# Editing an antibody Fv against ribosomal protein L35Ae

The target was 50S ribosomal protein L35Ae from Candidatus Lokiarchaeota, or possibly one domain of it.

Target sequence: MSDIVIGLKGSIVNYRMSKKIIHPRFSILMFDGITTRTDAGKKLLGHTVHWTTSSGKVMKGKITRVHGNNGAVCAHFKDGGLPGQAFGTKVTIVK

Starting Fv, with heavy chain (HC) and light chain (LC) each numbered sequentially: VH: QVQLQQSGAELVRPGTSVKISCKASGYKVAFFEMGWVKQRPGHGLEWIGDIFPLNGTTNYNEKFKGKATLTADTSSSTAYMQLSSLTSEDSAVYFCATEPVIDTYWGQGTTLTVSS VL: DIQMTQSSSSFSVSLGDRTTITCKASEDIGRGVAWFQQKPGNAPRLLISGASTLQTGVPSRFSGSGSGKDYTLSITSLQTEDVATYYCQQELSNPYTFGGGTKLEIK

Structure prediction before any mutation:
């Protein structure tokens, strides 16, 4: 099924593209080397991601849906949404 | 709030064309695909295709190539689907739909009746 | 094309009971399944994405599960407002095919 190695990095896409959408616990991610919807779904859905603050706090998310046609995915951060400073920073697949 | 408002019901003759509109609000329409779905009684739901409004890139179900033509006008925040060479098989409810974040938002549907 | 098969076209279910609707894909779709509810005269409503993620505003009596080719939508404690037709859809590969639908009725 998935060729994704634990440790794959992804970028957090800016919420500004979704004018007036209020989903604070969901983020759109683009992972390195994943550029098609089919690859994103087969390799990424169901995986857990981490975003780590500068103080070392870990925010955990789960990849829940493919997004668009260019390999983006939606992730749900159950314990709290990512802060605005997370935009443009990296997340990592951990399991 | 995301809203998709479709044009009204159409009653048309076979062999003609029709253009259904889907006006979007509540999000940046240029940056998210607008999809189209056909529903006939007894035939369920069929995905027709989608369009990326910013650059007009389309992605069609092969079954609907030649039947459906998708366009978008970002300045009016409106997507369009033209159906050509209409037959009774084209009588259906047609929905537009979009996924700007995690949810799927749907238009209210446009009923097309093709009648001789 | 990936076929999505819902084996039952309709169920009659008692109020308050649990029911399960199944959907089988013709090939592995990697949890790329959405479930929709549709009531007559209305557009479909997304209930579940990614096989198991419940959408905001959807009652917790709905749940989804599955992987590979086999997926289920479960409703515990069925209520009158759950009378509807339910569709699965694979969202990975063009054409993004829907299952044939399963209509729930109260007996």
């Amino acid at each position: 099924m998935s060729d994704i190695v634990i440790g794959l990095k992804g970028s957090i896409v800016n919420y500004r593209m979704s004018k007036k959408i209020i989903h604070p616990r969901f983020s759109i991610l683009m992972f390195d080397g994943i550029t098609t919807r089919t690859d994103a779904g087969k390799k990424l859905l169901g995986h857990t991601v981490h975003w780590t603050t500068s103080s070392g706090k870990v925010m955990k998310g789960k990849i829940t849906r493919v997004h668009g046609n260019n390999g983006a995915v939606c992730a749900h951060f159950k314990d709290g949404g990512l802060p605005g400073q997370a935009f443009g920073t990296k997340v990592t697949i951990v399991k | 709030q995301v809203q998709l408002q479709q044009s009204g019901a159409e009653l048309v003759r076979p062999g003609t064309s029709v253009k259904i509109s889907c006006k979007a609000s509540g999000y940046k329409v240029a940056f998210f695909e607008m999809g189209w779905v056909k529903q006939r009684p007894g035939h369920g739901l069929e995905w027709i295709g989608d369009i990326f409004p910013l650059n007009g890139t389309t992605n069609y179900n092969e079954k609907f190539k030649g039947k459906a033509t998708l366009t978008a006008d970002t300045s009016s925040s409106t997507a369009y689907m033209q159906l050509s060479s209409l037959t009774s098989e084209d009588s259906a409810v047609y929905f537009c739909a979009t996924e700007p974040v995690i949810d799927t938002y749907w238009g209210q549907g446009t009923t097309l009746t093709v009648s001789s | 094309d990936i076929q999505m098969t819902q084996s039952s076209s309709s169920f009659s279910v008692s109020l308050g009971d649990r029911t399960t609707i199944t959907c089988k894909a013709s090939e592995d779709i990697g949890r790329g399944v959405a479930w929709f509810q549709q009531k007559p005269g209305n557009a479909p409503r997304l209930l579940i994405s990614g096989a198991s993620t419940l959408q905001t505003g959807v009652p917790s009596r709905f749940s989804g599960s599955g992987s590979g080719k086999d997926y289920t939508l479960s409703i515990t404690s069925l209520q009158t407002e759950d009378v509807a037709t339910y569709y699965c859809q694979q969202e990975l590969s063009n054409p993004y095919t829907f299952g044939g639908g399963t209509k729930l009725e109260i007996k």

All structures and effects on binding described here came from computer prediction, and none was measured in a laboratory.

## 1. HC Y27W / LC G32H

We begin with HC Y27W / LC G32H, which made a far poorer predicted binder than its parent, the starting design. HC Tyr27 had only grazed target Lys19 and Ile21, and LC Gly32 had grazed target Leu45. The variant could not be placed reliably on the target. Both replacements added bulk, so crowding was possible, but neither could be blamed alone.

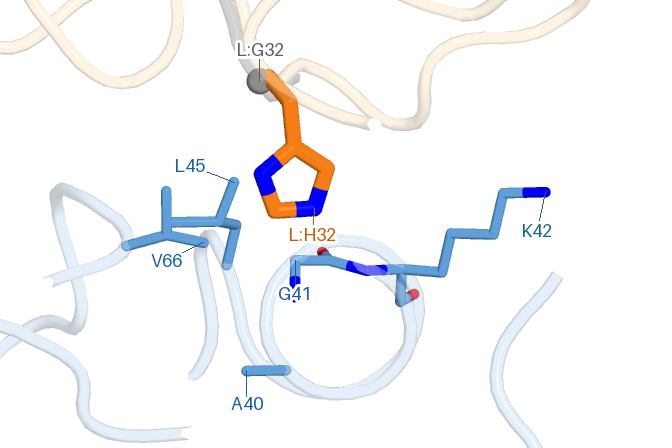
LC G32H, overlaid on the parent's pose near target Gly41, Lys42, Leu45 and Val66, with the old side chain gray, the new one orange and the target blue. Throughout, dashed lines are the polar contacts of just the one model drawn; only those that persist from model to model count as bonds in the text.

## 2. LC G30Y/G32T

With LC G30Y/G32T, predicted binding was stronger. Both CDR-L1 glycines had made only glancing contact. Now LC Tyr30 lay against target Lys42, and LC Thr32 against target Leu45 and Val66. An aromatic ring can cover the hydrocarbon stretch of a lysine, while threonine offers a small methyl group to a hydrophobic patch. Either or both might have supplied the gain, and this pair became the parent.

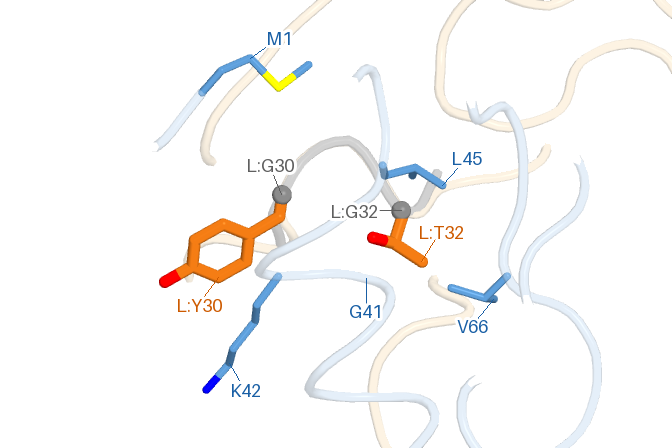
LC G30Y/G32T with target Gly41, Lys42, Leu45 and Val66.

## 3. HC I102M

HC I102M, in CDR-H3, was also expected to help. Isoleucine had packed against target His23, Phe26 and Cys74. Methionine gave up His23, kept the others and reached target Thr64 and Arg65, preserving the backbone hydrogen bond to Arg65. Its longer, unbranched chain probably followed this surface more closely. The edit was carried forward.

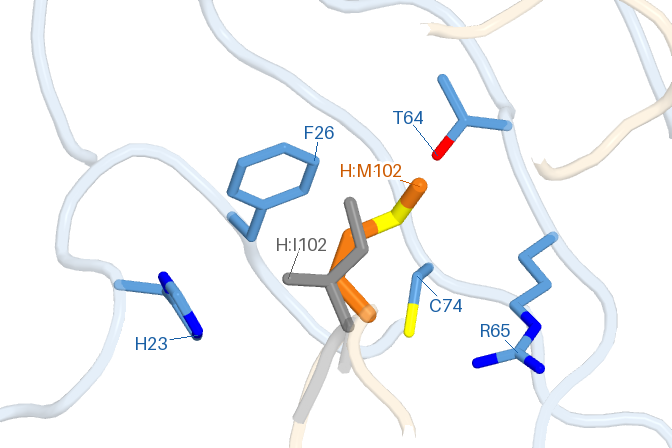
HC I102M among target His23, Phe26, Thr64, Arg65 and Cys74.

## 4. HC F32V / LC S49N

The combination HC F32V / LC S49N was expected to be a weaker binder. HC Phe32, in CDR-H1, had rested against target Tyr15 and His67, whereas valine made no lasting contact. In the framework, LC Asn49 packed against target Arg65 as serine had, although HC Met102 lost its packing there. Removing a ring from between aromatic neighbors was the likelier cost, but the edits were not tested separately.

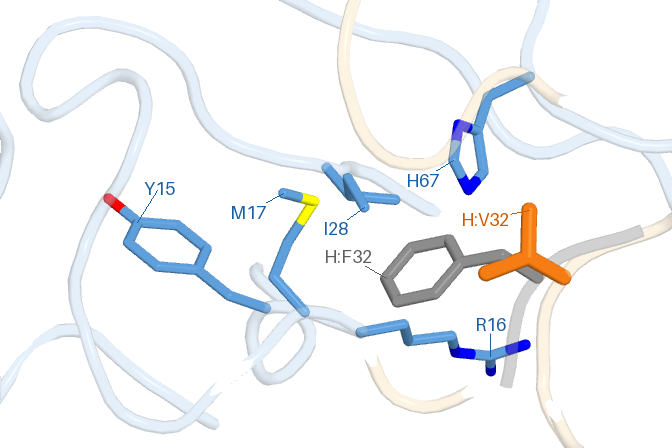
HC F32V near target Tyr15, Met17 and His67.

## 5. LC E91Q

LC E91Q weakened predicted binding. This CDR-L3 glutamate had formed a salt bridge with target Arg65 and a backbone hydrogen bond with target Arg37. Glutamine kept the hydrogen bond but lost the bridge. Because the two side chains are nearly the same shape, the comparison pointed to the negative charge as what mattered.

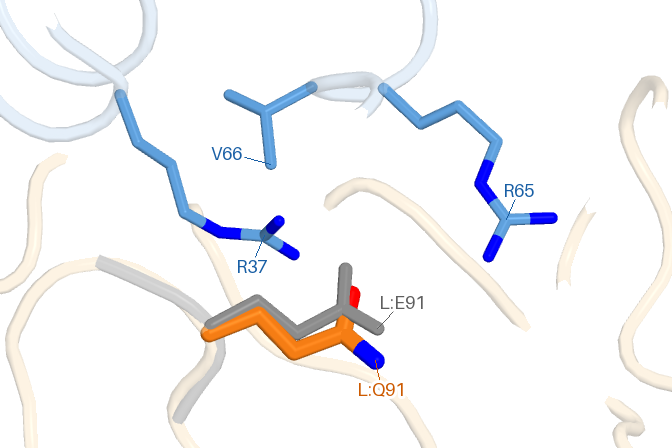
LC E91Q beside target Arg37, Arg65 and Val66.

## 6. HC Y105D

HC Y105D gave a poorer predicted binder. The CDR-H3 tyrosine had just brushed target Ile22 and His23, and aspartate made no consistent contact. Further away, HC Lys28 lost its packing against target Met17, and HC Met102 lost its backbone hydrogen bond to target Arg65. The ring may therefore have helped hold the neighboring loops in position.

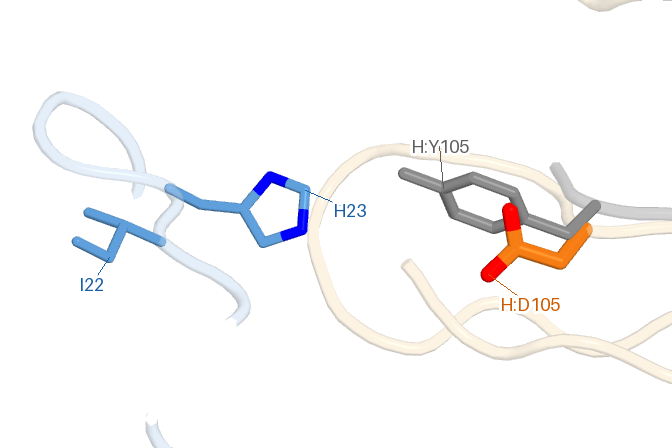
HC Y105D near target Ile22 and His23.

## 7. HC T104W

Predicted binding was much weaker with HC T104W. Threonine had hydrogen-bonded to target Arg65 from CDR-H3. Tryptophan scarcely met that arginine, and HC Met102 stopped packing against it too. Although tryptophan can stack on arginine, this position seemed to suit a small polar group better than a large ring.

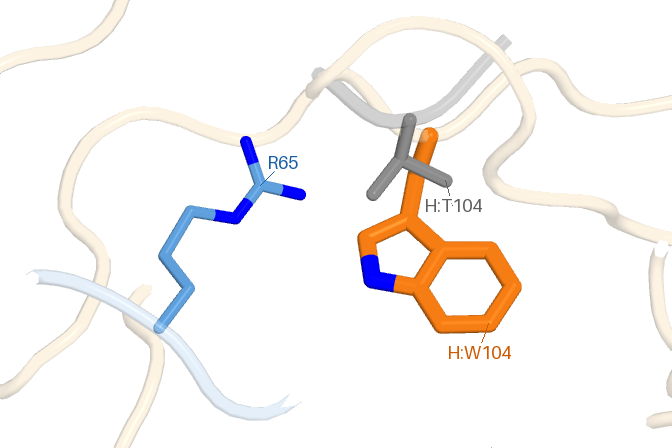
HC T104W beside target Arg65.

## 8. HC Y27K / LC T32G

HC Y27K / LC T32G was expected to hurt considerably. Neither tyrosine nor lysine at HC 27 held a stable contact with the target. Returning LC 32 to glycine, however, gave up packing against target Val66 and left only a graze of Leu45. HC Val101 gained contact with target Ile28, but HC Met102 lost its backbone bond to Arg65 and LC Leu92 its packing against Thr38. This suggested that the threonine mattered, though the lysine could also have disturbed its own loop.

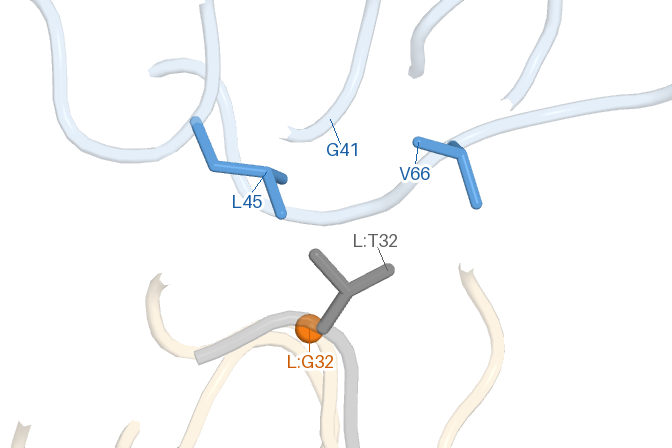
LC T32G with target Gly41, Leu45 and Val66.

## 9. LC Y30E

LC Y30E was a far poorer predicted binder. You might have pictured glutamate pairing with target Lys42, against which the tyrosine had packed, but no dependable pose emerged. An opposite charge was apparently no substitute for the ring.

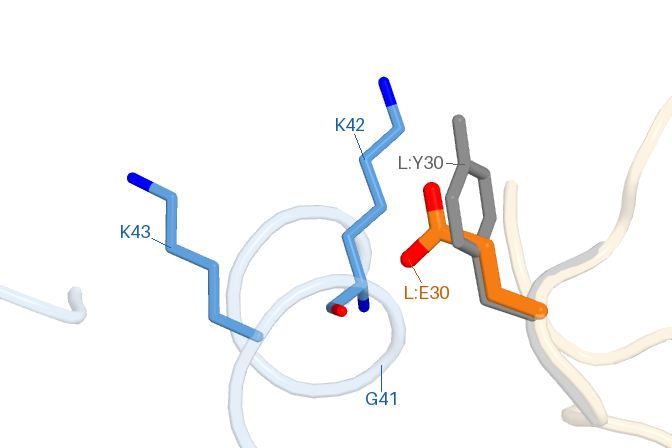
LC Y30E, overlaid on the parent's pose near target Gly41, Lys42 and Lys43.

## 10. HC G26R

With HC G26R, in CDR-H1, predicted binding was weaker. Glycine had skimmed target Ser18 and Ile22, and arginine did little more at Ser18 and Ile21. HC Val2 gained packing against Ile21, but HC Lys28 lost target Met17, and the backbone bond from HC Met102 to target Arg65 disappeared. Glycine may have allowed a loop shape that arginine could not adopt.

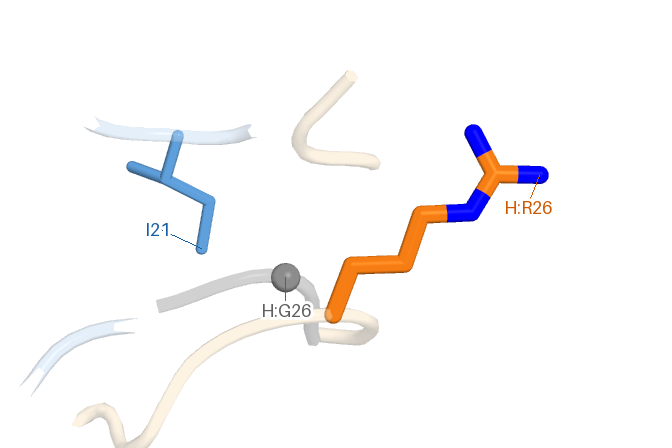
HC G26R near target Ile21.

## 11. LC Y30Q

LC Y30Q was expected to be a much weaker binder. Glutamine still packed against target Lys42, so the contacts alone did not explain the drop. Taken with the glutamate trial, it suggested that a broad, rigid ring served here better than a flexible polar chain.

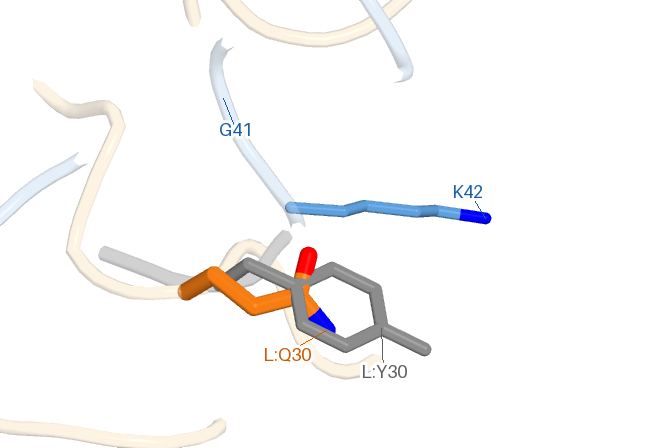
LC Y30Q beside target Gly41 and Lys42.

## 12. HC D50A

HC D50A was expected to hurt. The CDR-H2 aspartate had hydrogen-bonded to target Asn69, which alanine's methyl group could not do. HC Glu33 picked up a bond to Asn69 but lost its hold on that residue's backbone and its packing against Gly68. LC Leu92 also lost its backbone bond to target Thr38. The aspartate seemed to organize a wider polar network.

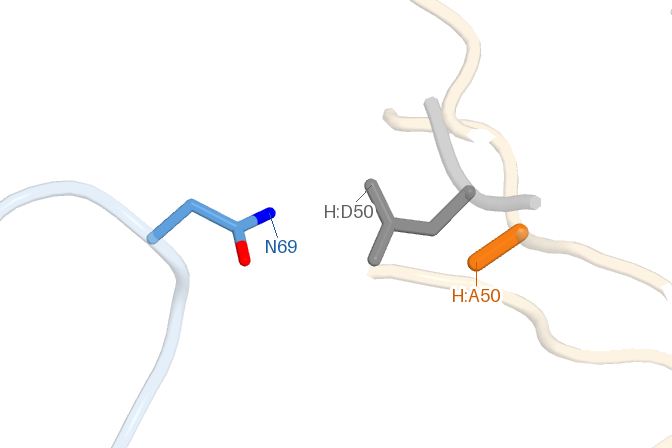
HC D50A beside target Asn69.

## 13. HC V101M / LC Y30L

For HC V101M / LC Y30L, predicted binding was far weaker. HC Val101, in CDR-H3, had lightly touched target His23, Phe26 and Ile28, while LC Tyr30 had packed against target Lys42. The variant had no trustworthy pose. Losing the tyrosine fitted the earlier pattern, but the methionine's share remained unknown.

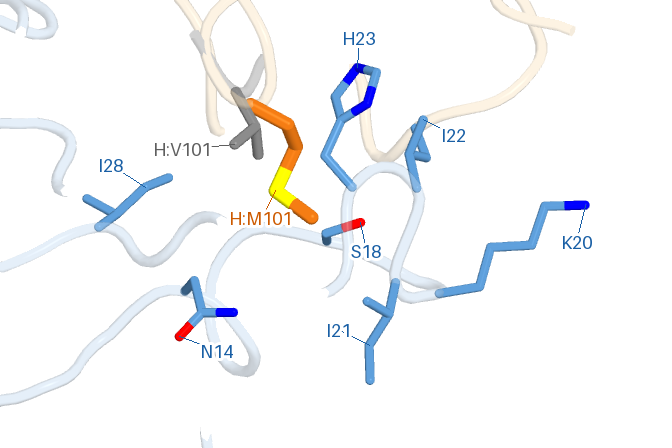
HC V101M with nearby target residues including Ile21, Ile22, His23 and Ile28.

## 14. HC E99T

HC E99T left predicted binding about the same. The CDR-H3 glutamate had formed a salt bridge with target Arg65, whereas threonine only brushed Arg65 and His67. Compare LC Glu91, whose bridge to the same arginine appeared to matter. Perhaps the HC bridge gained only about as much as it cost to strip water from the charge. The parent was retained.

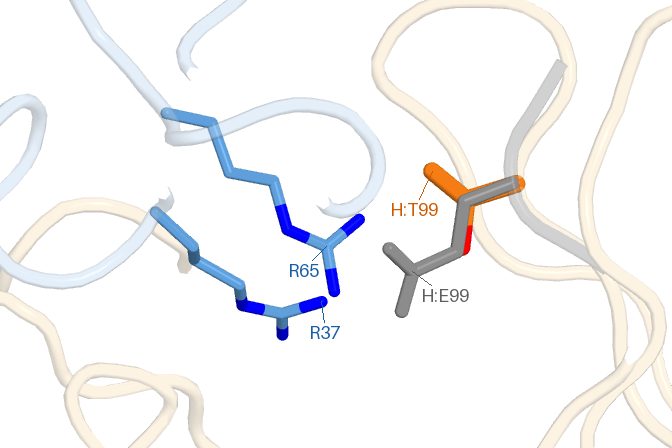
HC E99T near target Arg37 and Arg65.

## 15. LC T53F

LC T53F produced a better predicted binder. From CDR-L2, threonine had packed only against target Thr64. Phenylalanine kept that contact and extended to target Gly46 and Lys62, while LC Ser49 gained a hydrogen bond to the Thr64 backbone. The ring plausibly suited the flat surface offered by a glycine and the hydrocarbon part of a lysine. This design became the parent.

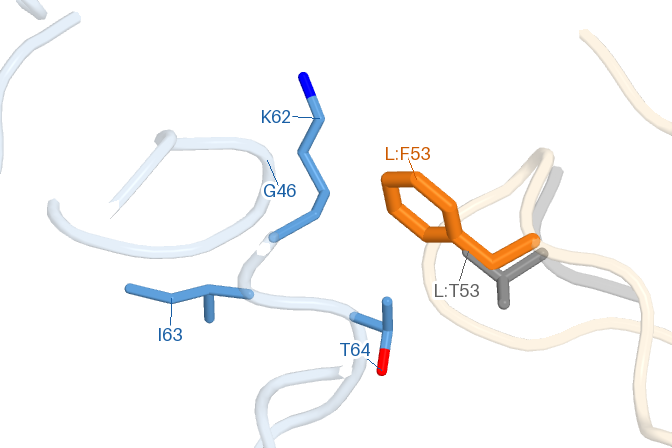
LC T53F against target Gly46, Lys62, Ile63 and Thr64.

## 16. HC E99S / LC S93D

Together, HC E99S / LC S93D made little difference to predicted binding. HC Ser99 gave up glutamate's packing and salt bridge with target Arg65 and made a backbone hydrogen bond to His67. In CDR-L3, LC Asp93 hydrogen-bonded to target Thr38, which serine had merely grazed. Gains and losses may have canceled, or both positions may have been tolerant. Neither edit was kept.

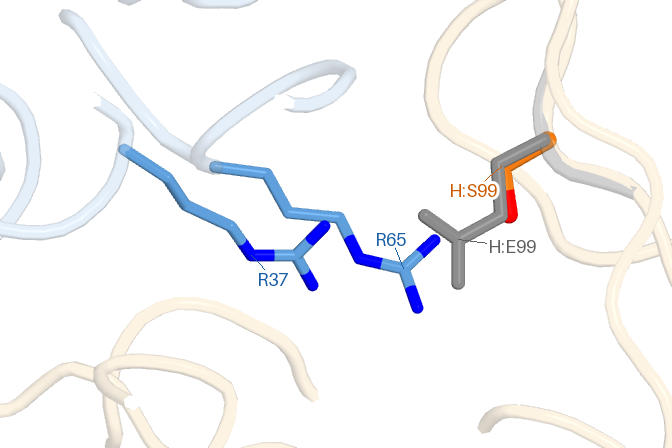
HC E99S near target Arg37 and Arg65.

## 17. HC F31I

HC F31I was expected to bind about as well as the parent. Isoleucine packed against target Tyr15 just as the CDR-H1 phenylalanine had, although HC Met102 lost its packing against target Arg65. A nonaromatic hydrophobic side chain seemed sufficient here, but phenylalanine stayed.

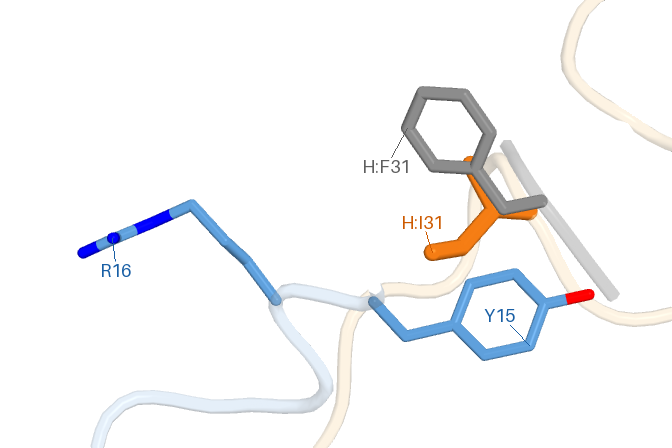
HC F31I beside target Tyr15 and Arg16.

## 18. HC Y27F

With HC Y27F, predicted binding was essentially unchanged. Tyrosine had brushed target Ser18 and Ile22, and phenylalanine made no persistent contact. HC Met102 traded packing against target Thr64 and Arg65 for His23. The tyrosine hydroxyl appeared dispensable, and the parent stood.

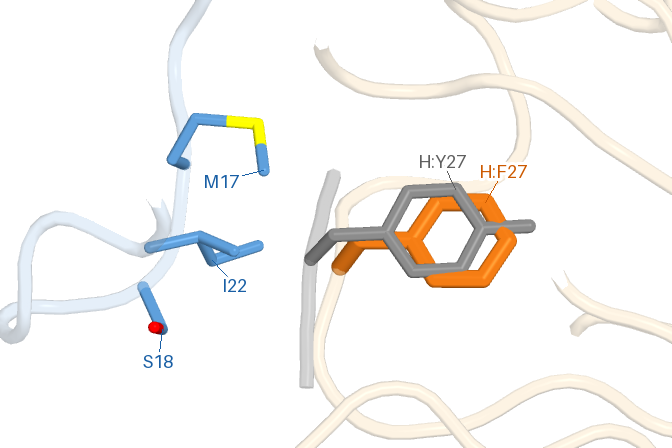
HC Y27F near target Met17, Ser18 and Ile22.

## What this target wants from a binder

The best design came from trial 15 and carried HC I102M and LC G30Y/G32T/T53F. It was a far better predicted binder than the starting design, with a confidently modelled interface.

Final sequence: VH: QVQLQQSGAELVRPGTSVKISCKASGYKVAFFEMGWVKQRPGHGLEWIGDIFPLNGTTNYNEKFKGKATLTADTSSSTAYMQLSSLTSEDSAVYFCATEPVMDTYWGQGTTLTVSS VL: DIQMTQSSSSFSVSLGDRTTITCKASEDIYRTVAWFQQKPGNAPRLLISGASFLQTGVPSRFSGSGSGKDYTLSITSLQTEDVATYYCQQELSNPYTFGGGTKLEIK

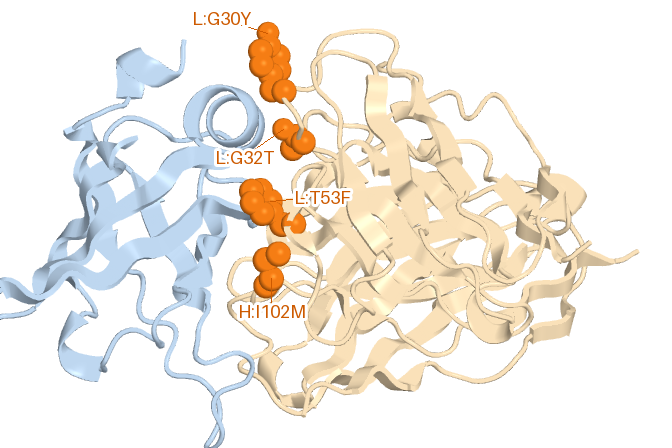
The final complex, with the target pale blue, the binder pale orange and side chains that differ from the start as orange spheres.

The predictions favored an interface centered on target Arg65, with a negative charge at LC 91, a small hydrogen-bonding side chain at HC 104 and a flexible hydrophobic methionine at HC 102. They also favored aspartate at HC 50, facing target Asn69.

Around that core, they favored aromatic rings at LC 30, against target Lys42, and at LC 53, over target Gly46, Lys62 and Thr64. Threonine at LC 32, against target Leu45 and Val66, and phenylalanine at HC 32, beside target Tyr15 and His67, also looked worth keeping, though that evidence came from paired edits. HC 99 tolerated a small polar residue, HC 31 isoleucine and HC 27 phenylalanine.

The predictions argued against removing the acids at LC 91 and HC 50, putting a bulky ring at HC 104, or replacing LC Tyr30 with a flexible polar chain. They also discouraged arginine at HC 26 and aspartate at HC 105, where even residues that hardly touched the target may have supported the loops that did.